# Mutating a minibinder against a CopG family regulator

The target is a bacterial CopG family transcriptional regulator.

Target sequence: MVKDYKRFRSEVRKGLHKVTITIPDEALDWFYKLSKMMKKKKGYKLPRSYIIRSLINVCMKLDINVEGVRTEKDLEERILRAIKKY

Starting binder sequence: NPPSSNYSEEEKKDLIVIAIAYIQLAEDAAYIKGDKKEAREAIRIGREDLEEGKTPENAGFVKFLNSILDEIEKEIQ

Here is the predicted structure of the unmutated complex.
Amino acid sequence: MVKDYKRFRSEVRKGLHKVTITIPDEALDWFYKLSKMMKKKKGYKLPRSYIIRSLINVCMKLDINVEGVRTEKDLEERILRAIKKY
Amino acid sequence: NPPSSNYSEEEKKDLIVIAIAYIQLAEDAAYIKGDKKEAREAIRIGREDLEEGKTPENAGFVKFLNSILDEIEKEIQ
Repeated sequence: MVKDYKRFRSEVRKGLHKVTITIPDEALDWFYKLSKMMKKKKGYKLPRSYIIRSLINVCMKLDINVEGVRTEKDLEERILRAIKKY
Repeated sequence: NPPSSNYSEEEKKDLIVIAIAYIQLAEDAAYIKGDKKEAREAIRIGREDLEEGKTPENAGFVKFLNSILDEIEKEIQ
């Protein structure tokens, strides 16, 4: 556990990788809707990539059982199951 | 869609995703920038969005997400 945030910031890992993915129009519409909702609440307007990275980071904190996963639908169900454990 | 004070069930789900983004902002502010003021503000907004998006079905997951915010808040003391 790091207790000195100013000193720690120079040691934080920063290796960001660019990954090209395809997503359906429905997901783009959803990102637009989220952006509008943030704006209405007078919070920070966060870029789409930030939302995606935050979702990935939360998923990395979940105990997802990937044994026997063969399809995207299989993986989706395992992620939902991990969320429901709480 | 409904006013901000009366969220639909779908909007409540969206609020949880928005709160997750504010958790990321709080982590960046606290750990990368060393900006306690920005981190505290991101935590405040994240908790508000979690409460507004909370349902009986997701209450356990909301508690988990709040625990992440608790951890960040302890670190910036």

All structures and binding effects here are computed rather than measured, and they may be mistaken.

## The binder's first and third helices

Q: Does the Q24->I, L25->W variant hold on to the target more tightly than the starting binder?

A: Seemingly not; its predicted grip loosens greatly. Originally, both binder residues lie against target Y50, and Q24 also touches target S54 and hydrogen-bonds to N57. The variant cannot be placed reliably on the target. The bulky tryptophan may not fit, but neither mutation is tested alone. The starting binder remains the current lead.

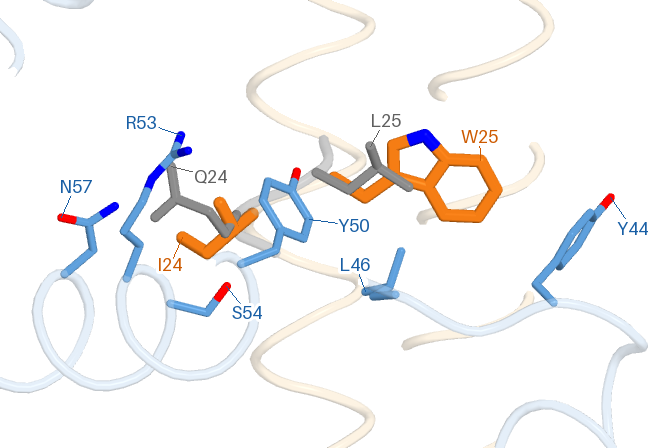
Q24->I and L25->W near target Y50, S54 and N57, with old side chains gray, new ones orange and target residues blue. Only one of the repeated predictions is pictured each time, with dashes for its possible hydrogen bonds; some don't hold up in repeat predictions, and the text doesn't count them.

Q: Is binding to the target enhanced by D14->N?

A: Yes, predicted binding is enhanced. Asparagine keeps the hydrogen bond to target W30 and the contact with L34, while giving up the salt bridge to K33 and the contact with M37. Binder V17 also reaches target L34. A neutral amide may suit this largely nonpolar patch better than a charge. N14 is carried forward.

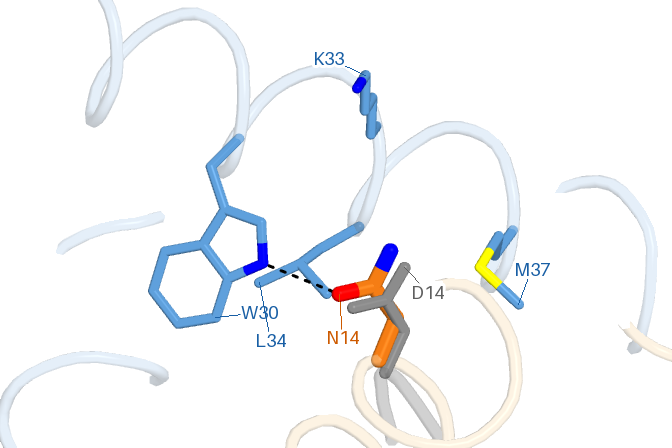
D14->N beside target W30, K33, L34 and M37.

Q: How would F64->Y with I68->A change the binder's engagement with the target?

A: The pair sharply weakens modelled engagement and is dropped. Binder F64 touches target L62 and Y86, whereas tyrosine keeps only Y86. Binder I68 leans on target K61, a contact that the short alanine loses. Reduced nonpolar coverage is a plausible cause, though this trial cannot divide the blame.

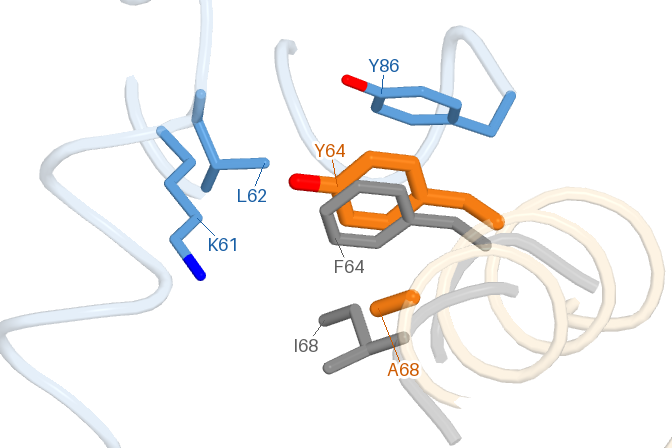
F64->Y and I68->A beside target K61, L62 and Y86.

Q: Would you expect I20->F with Q24->N to help this binder engage the target?

A: Yes, the pair is predicted to help. Phenylalanine meets target S54, L55 and V58 as isoleucine does, perhaps covering them more fully. The shorter amide at binder position 24 hydrogen-bonds to target Y50 and S54 and lets go of N57. Binder V17 loses target L55, and binder D28 loses its hydrogen bond to target Y50. Both mutations join the current lead, their separate effects unknown.

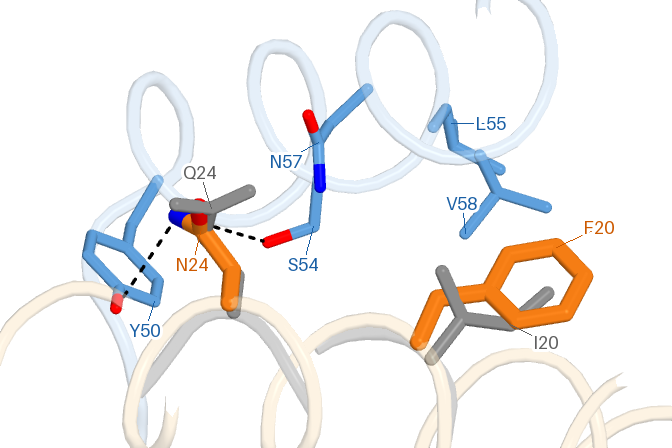
I20->F and Q24->N among target Y50, S54, L55, N57 and V58.

Q: Is the F20->M, E27->K variant a stronger or weaker binder than the current lead?

A: Weaker, by prediction. Methionine retains target V58 but loses S54 and L55. At binder position 27, a salt bridge to target K61 gives way to neighbouring positive charges. Thinner packing and repulsion could each contribute, and neither mutation is kept.

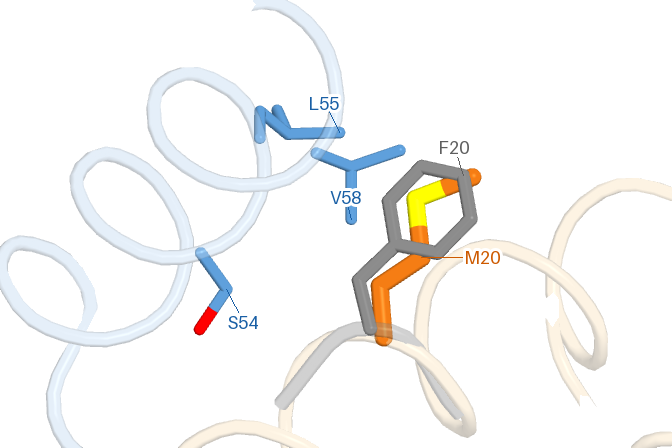
F20->M beside target S54, L55 and V58.

Q: Might the F20->Y, I32->V variant be expected to bind the target more poorly?

A: Yes, poorer binding is expected. Tyrosine still meets target S54, L55 and V58, and valine loses only a glancing contact with target R9, so the contacts explain little. Burying a hydroxyl without a partner may be costly. The current lead stands.

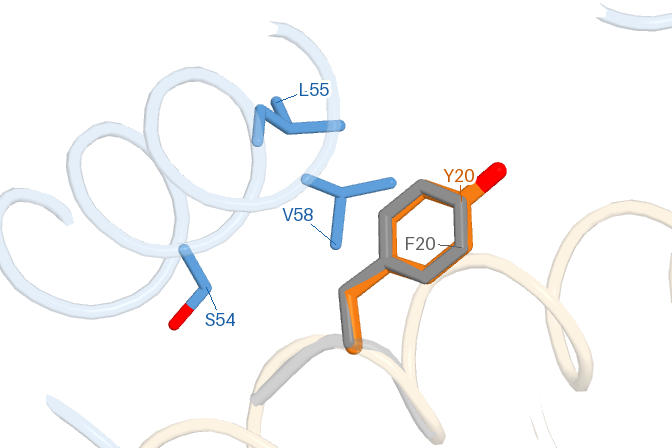
F20->Y beside target S54, L55 and V58.

## The binder's second helix and the neighbouring first

Q: Does the E48->D variant hold on to the target more tightly?

A: Seemingly not; its predicted grip stays similar. The shorter acid loses a salt bridge to target K42 and only brushes it, while binder V17 and L25 pick up target L55 and L46, respectively. The bridge may be worth little, or those gains may offset it. E48 stays.

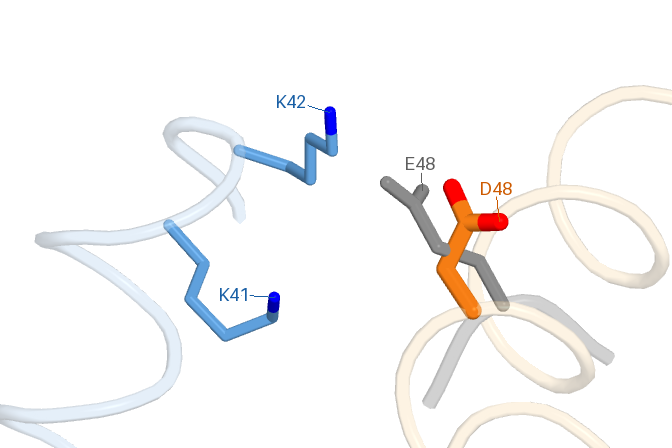
E48->D near target K41 and K42.

Q: Is binding to the target enhanced by A21->T with D49->N?

A: Yes, computed binding is enhanced, and both mutations are kept. Alanine only grazes target L46, Y50 and S54, while threonine settles against L46, I51 and S54. Binder Y22 gains a hydrogen bond to the backbone of target Y44, and binder L25 reaches target Y44 and L46. Meanwhile, D49->N removes salt bridges to target K41 and K42. Closer packing may outweigh that loss, though neither mutation is isolated.

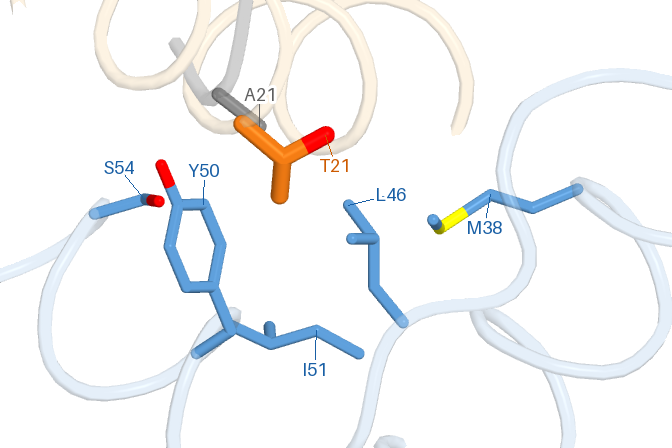
A21->T among target L46, Y50, I51 and S54.

Q: How would E10->N, N14->H and F64->Y change the binder's engagement with the target?

A: They leave predicted engagement about unchanged and are not adopted. Binder position 10 loses its salt bridge to target K33. Histidine touches target K33 and L34 but lacks the hydrogen bond to W30, and tyrosine preserves the contact with target Y86. Tolerance of F64->Y here suggests that I68->A drives the earlier drop, although the surrounding sequence differs.

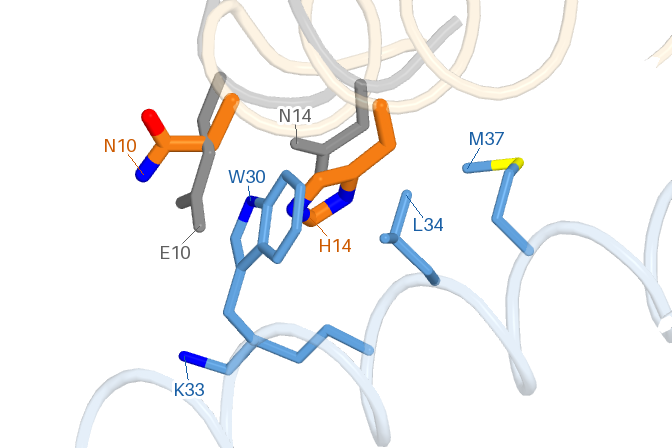
N14->H and E10->N near target W30, K33 and L34.

Q: Would you expect N1->S, N24->L and E52->D to help this binder engage the target?

A: Yes, they are predicted to help, and all three enter the current lead. Binder N24, by now hydrogen-bonded to target Y50 and N57, becomes a leucine that lies across target Y50, R53, S54 and N57, with a backbone hydrogen bond to Y50. Binder E27 gains a hydrogen bond to target N57. Serine loses a faint contact with target K40, and aspartate keeps the salt bridge to target K41. Leucine's broader packing is the likeliest explanation, but it is not tested alone.

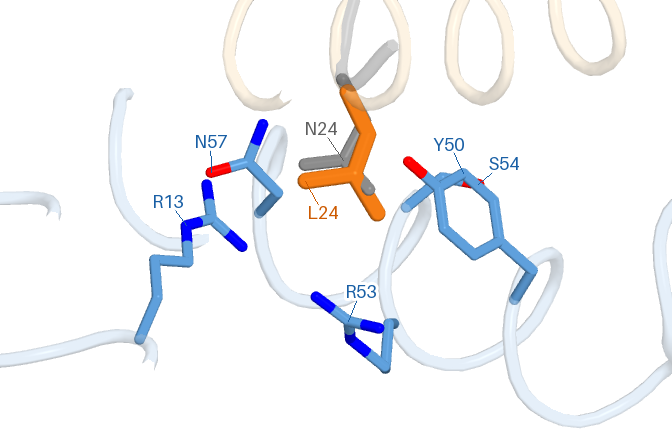
N24->L among target Y50, R53, S54 and N57.

## Around target Y44, R53 and R13

Q: Is the Y22->F, L65->I variant a stronger or weaker binder than the current lead?

A: Weaker, as modelled, so it is set aside. Phenylalanine still rests on target M38 and Y44 but has no hydroxyl to bond with the Y44 backbone. Binder position 65 only skims target V58 before and after. The missing hydrogen bond is a reasonable suspect, though a beta-branched isoleucine could also disturb the binder's third helix.

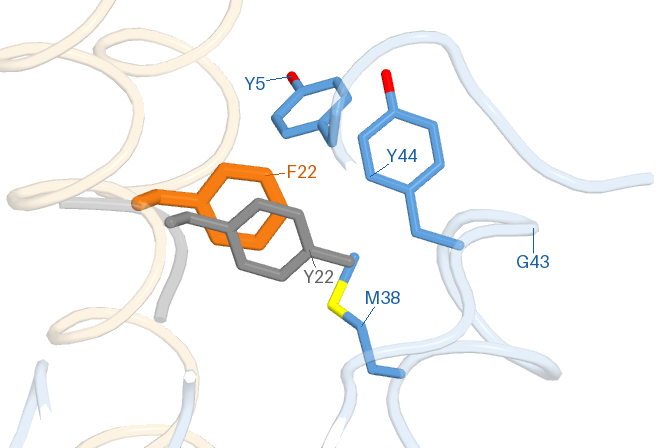
Y22->F beside target M38, G43 and Y44.

Q: Might the F20->M, L24->R, E75->A variant be expected to bind the target more poorly?

A: Yes, poorer binding is expected. Methionine again loses target S54 and L55. Arginine loses target N57 and brings a positive charge close to target R53. Binder position 75 has no stable contact in either form, so lost packing and repulsion are the likelier causes. None of these mutations is retained.

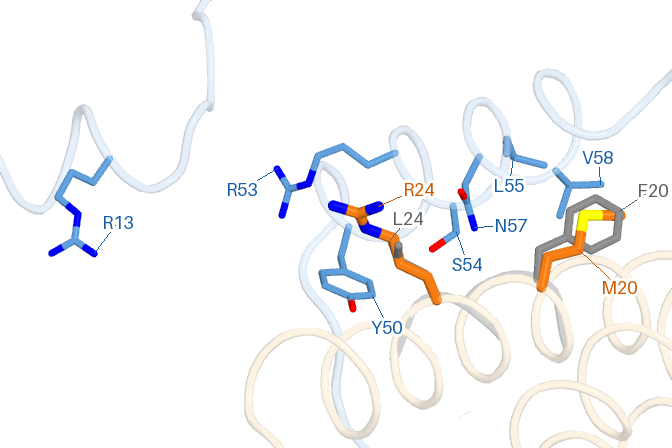
L24->R and F20->M near target R53, S54, L55 and V58.

Q: Does the D28->N, E41->D variant hold on to the target more tightly?

A: Seemingly not; its computed grip stays similar. Binder D28 has salt bridges to target R13 and R53 and a hydrogen bond to Y50, while asparagine merely brushes Y50. Binder position 41 switches from resting on target Y44 to hydrogen-bonding with it. The contacts do not readily explain why the losses cost so little. The current lead is unchanged.

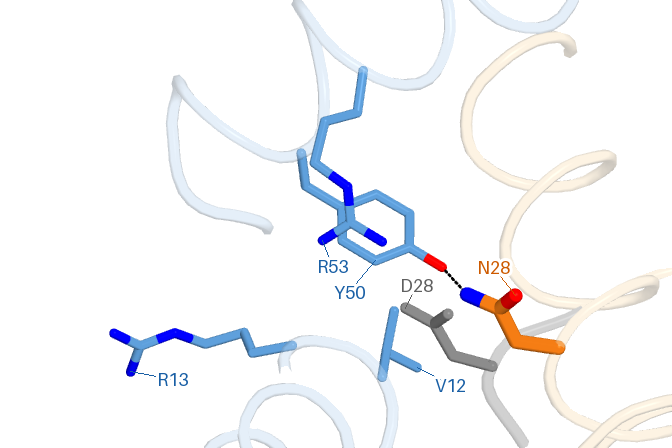
D28->N near target R13, Y50 and R53.

Q: Is binding to the target enhanced by D52->E with E75->H?

A: No, predicted binding is essentially unaltered, and neither is kept. Either acid at binder position 52 pairs with target K41, probably because the flexible lysine accommodates both lengths. Binder position 75 makes no lasting contact as glutamate or histidine.

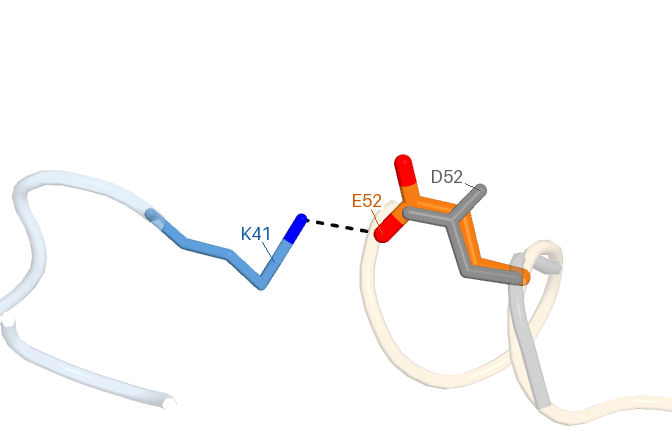
D52->E beside target K41.

Q: How would I32->L change the binder's engagement with the target?

A: It leaves modelled engagement much the same. Leucine lies against target R13, which isoleucine scarcely reaches, and binder E75 gains a salt bridge to target K6. These contacts may be too exposed to water to add much. I32 stays.

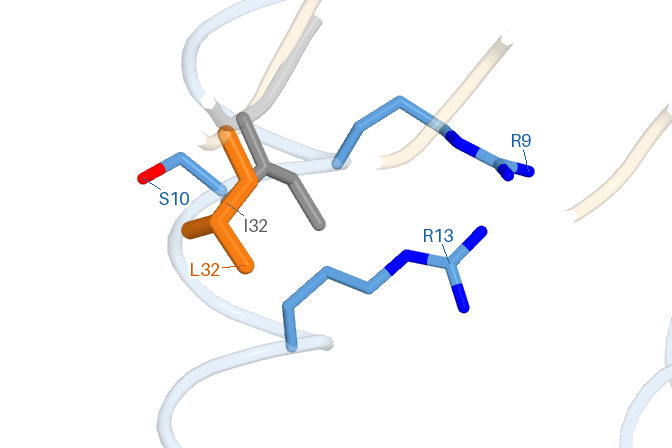
I32->L near target R9, S10 and R13.

## The binder's aromatic positions

Q: Would you expect F61->M to help this binder engage the target?

A: No, it is predicted to hinder engagement severely. Methionine touches target I83 and Y86 just as phenylalanine does, so the contact partners do not explain the drop. The rigid ring may fit this surface more closely or brace the binder's own fold. With no accompanying mutation, the effect belongs to this position, and F61 stays.

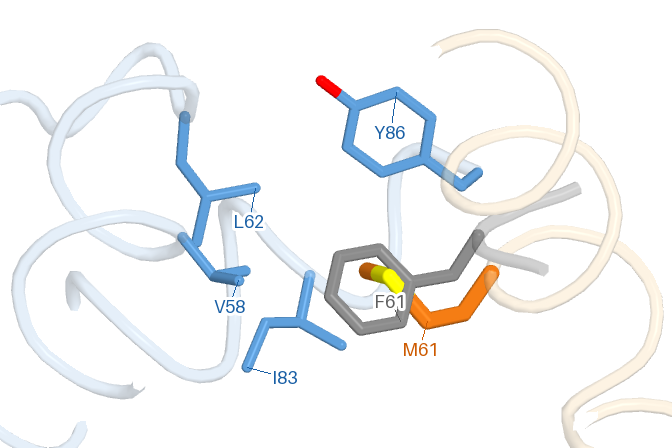
F61->M among target V58, L62, I83 and Y86.

Q: Is the F20->T, L25->I, F61->M variant a stronger or weaker binder than the current lead?

A: Much weaker, by prediction, and it is discarded. Threonine gains a hydrogen bond to target S54 but loses L55. Isoleucine adds target L46 but loses the backbone hydrogen bond to Y50. Methionine now touches target I83 without Y86. Since F61->M alone causes a large drop, this trial says little about the other two mutations.

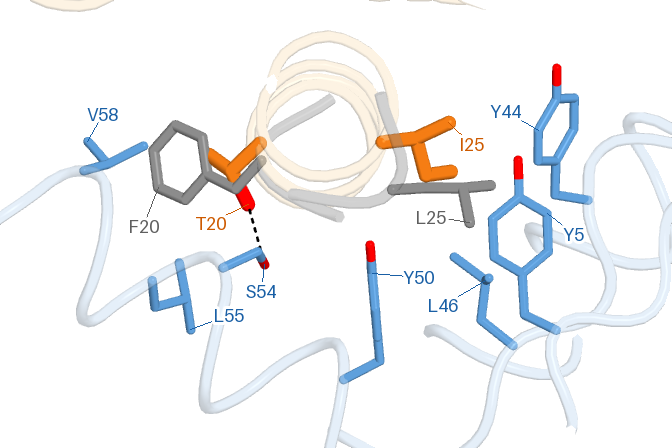
F20->T and L25->I near target L46, Y50, S54 and L55.

Q: Might the Y22->E, L65->I, I68->K variant be expected to bind the target more poorly?

A: Yes, poorer binding is expected, so the current lead stands. Glutamate forms a salt bridge with target K42 and a hydrogen bond to Y44, but gives up the ring's packing against M38 and Y44 and the bond to the Y44 backbone. Binder L25 and I45 also lose target Y44. Binder position 65 still skims target V58, and position 68 still meets target K61. The new charge pair probably cannot replace the cluster around target Y44, though the other mutations may contribute.

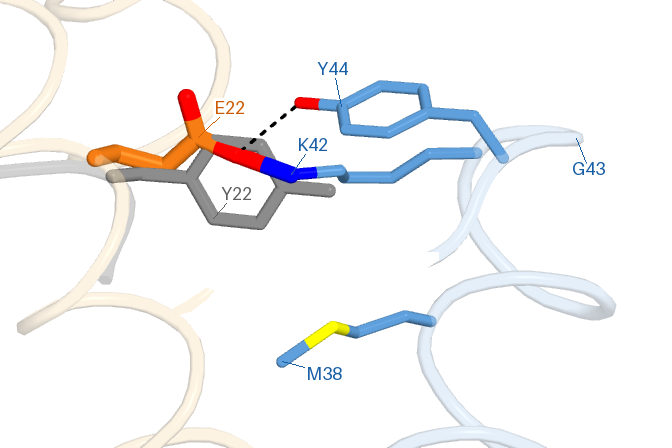
Y22->E beside target M38, K42 and Y44.

## What this target wants from a binder

The best design overall carries N1->S, D14->N, I20->F, A21->T, Q24->L, D49->N and E52->D. It is predicted to bind far better than the starting binder, with a confidently modelled interface.

Final binder sequence: SPPSSNYSEEEKKNLIVIAFTYILLAEDAAYIKGDKKEAREAIRIGRENLEDGKTPENAGFVKFLNSILDEIEKEIQ

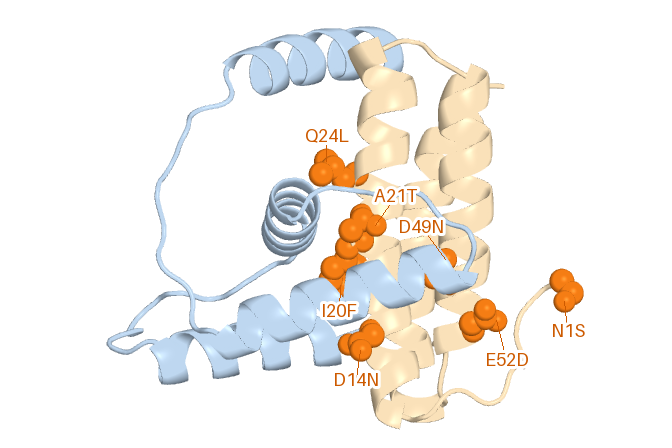
The final complex, with the target pale blue, the binder pale orange and side chains that differ from the start as orange spheres.

The predictions favor a first helix that packs closely along the target. Binder F20 covers target S54, L55 and V58, binder T21 fits against target I51 and S54, and binder L24 spans target Y50, R53, S54 and N57. Each arrives alongside other mutations, so its individual benefit is inferred. The evidence is more direct at binder position 14, where neutral asparagine is preferred to aspartate beside target W30 and L34.

They also favor aromatic rings at binder position 61, where phenylalanine meets target I83 and Y86, and probably at position 22, where tyrosine both packs and hydrogen-bonds at target Y44. Binder position 64 appears to accept either ring, while position 68 seems best left as isoleucine.

Salt bridges look more negotiable: those from binder positions 10, 28, 48 and 49 disappear in variants with no net predicted penalty, and either acid serves at 52. The changes to avoid, on these predictions, are replacing binder F61 with methionine and, less certainly, shrinking or hydroxylating F20, stripping Y22 of its ring or hydroxyl, combining isoleucine at 24 with tryptophan at 25, and placing positive charges at binder positions 24 or 27, opposite target R53 and K61.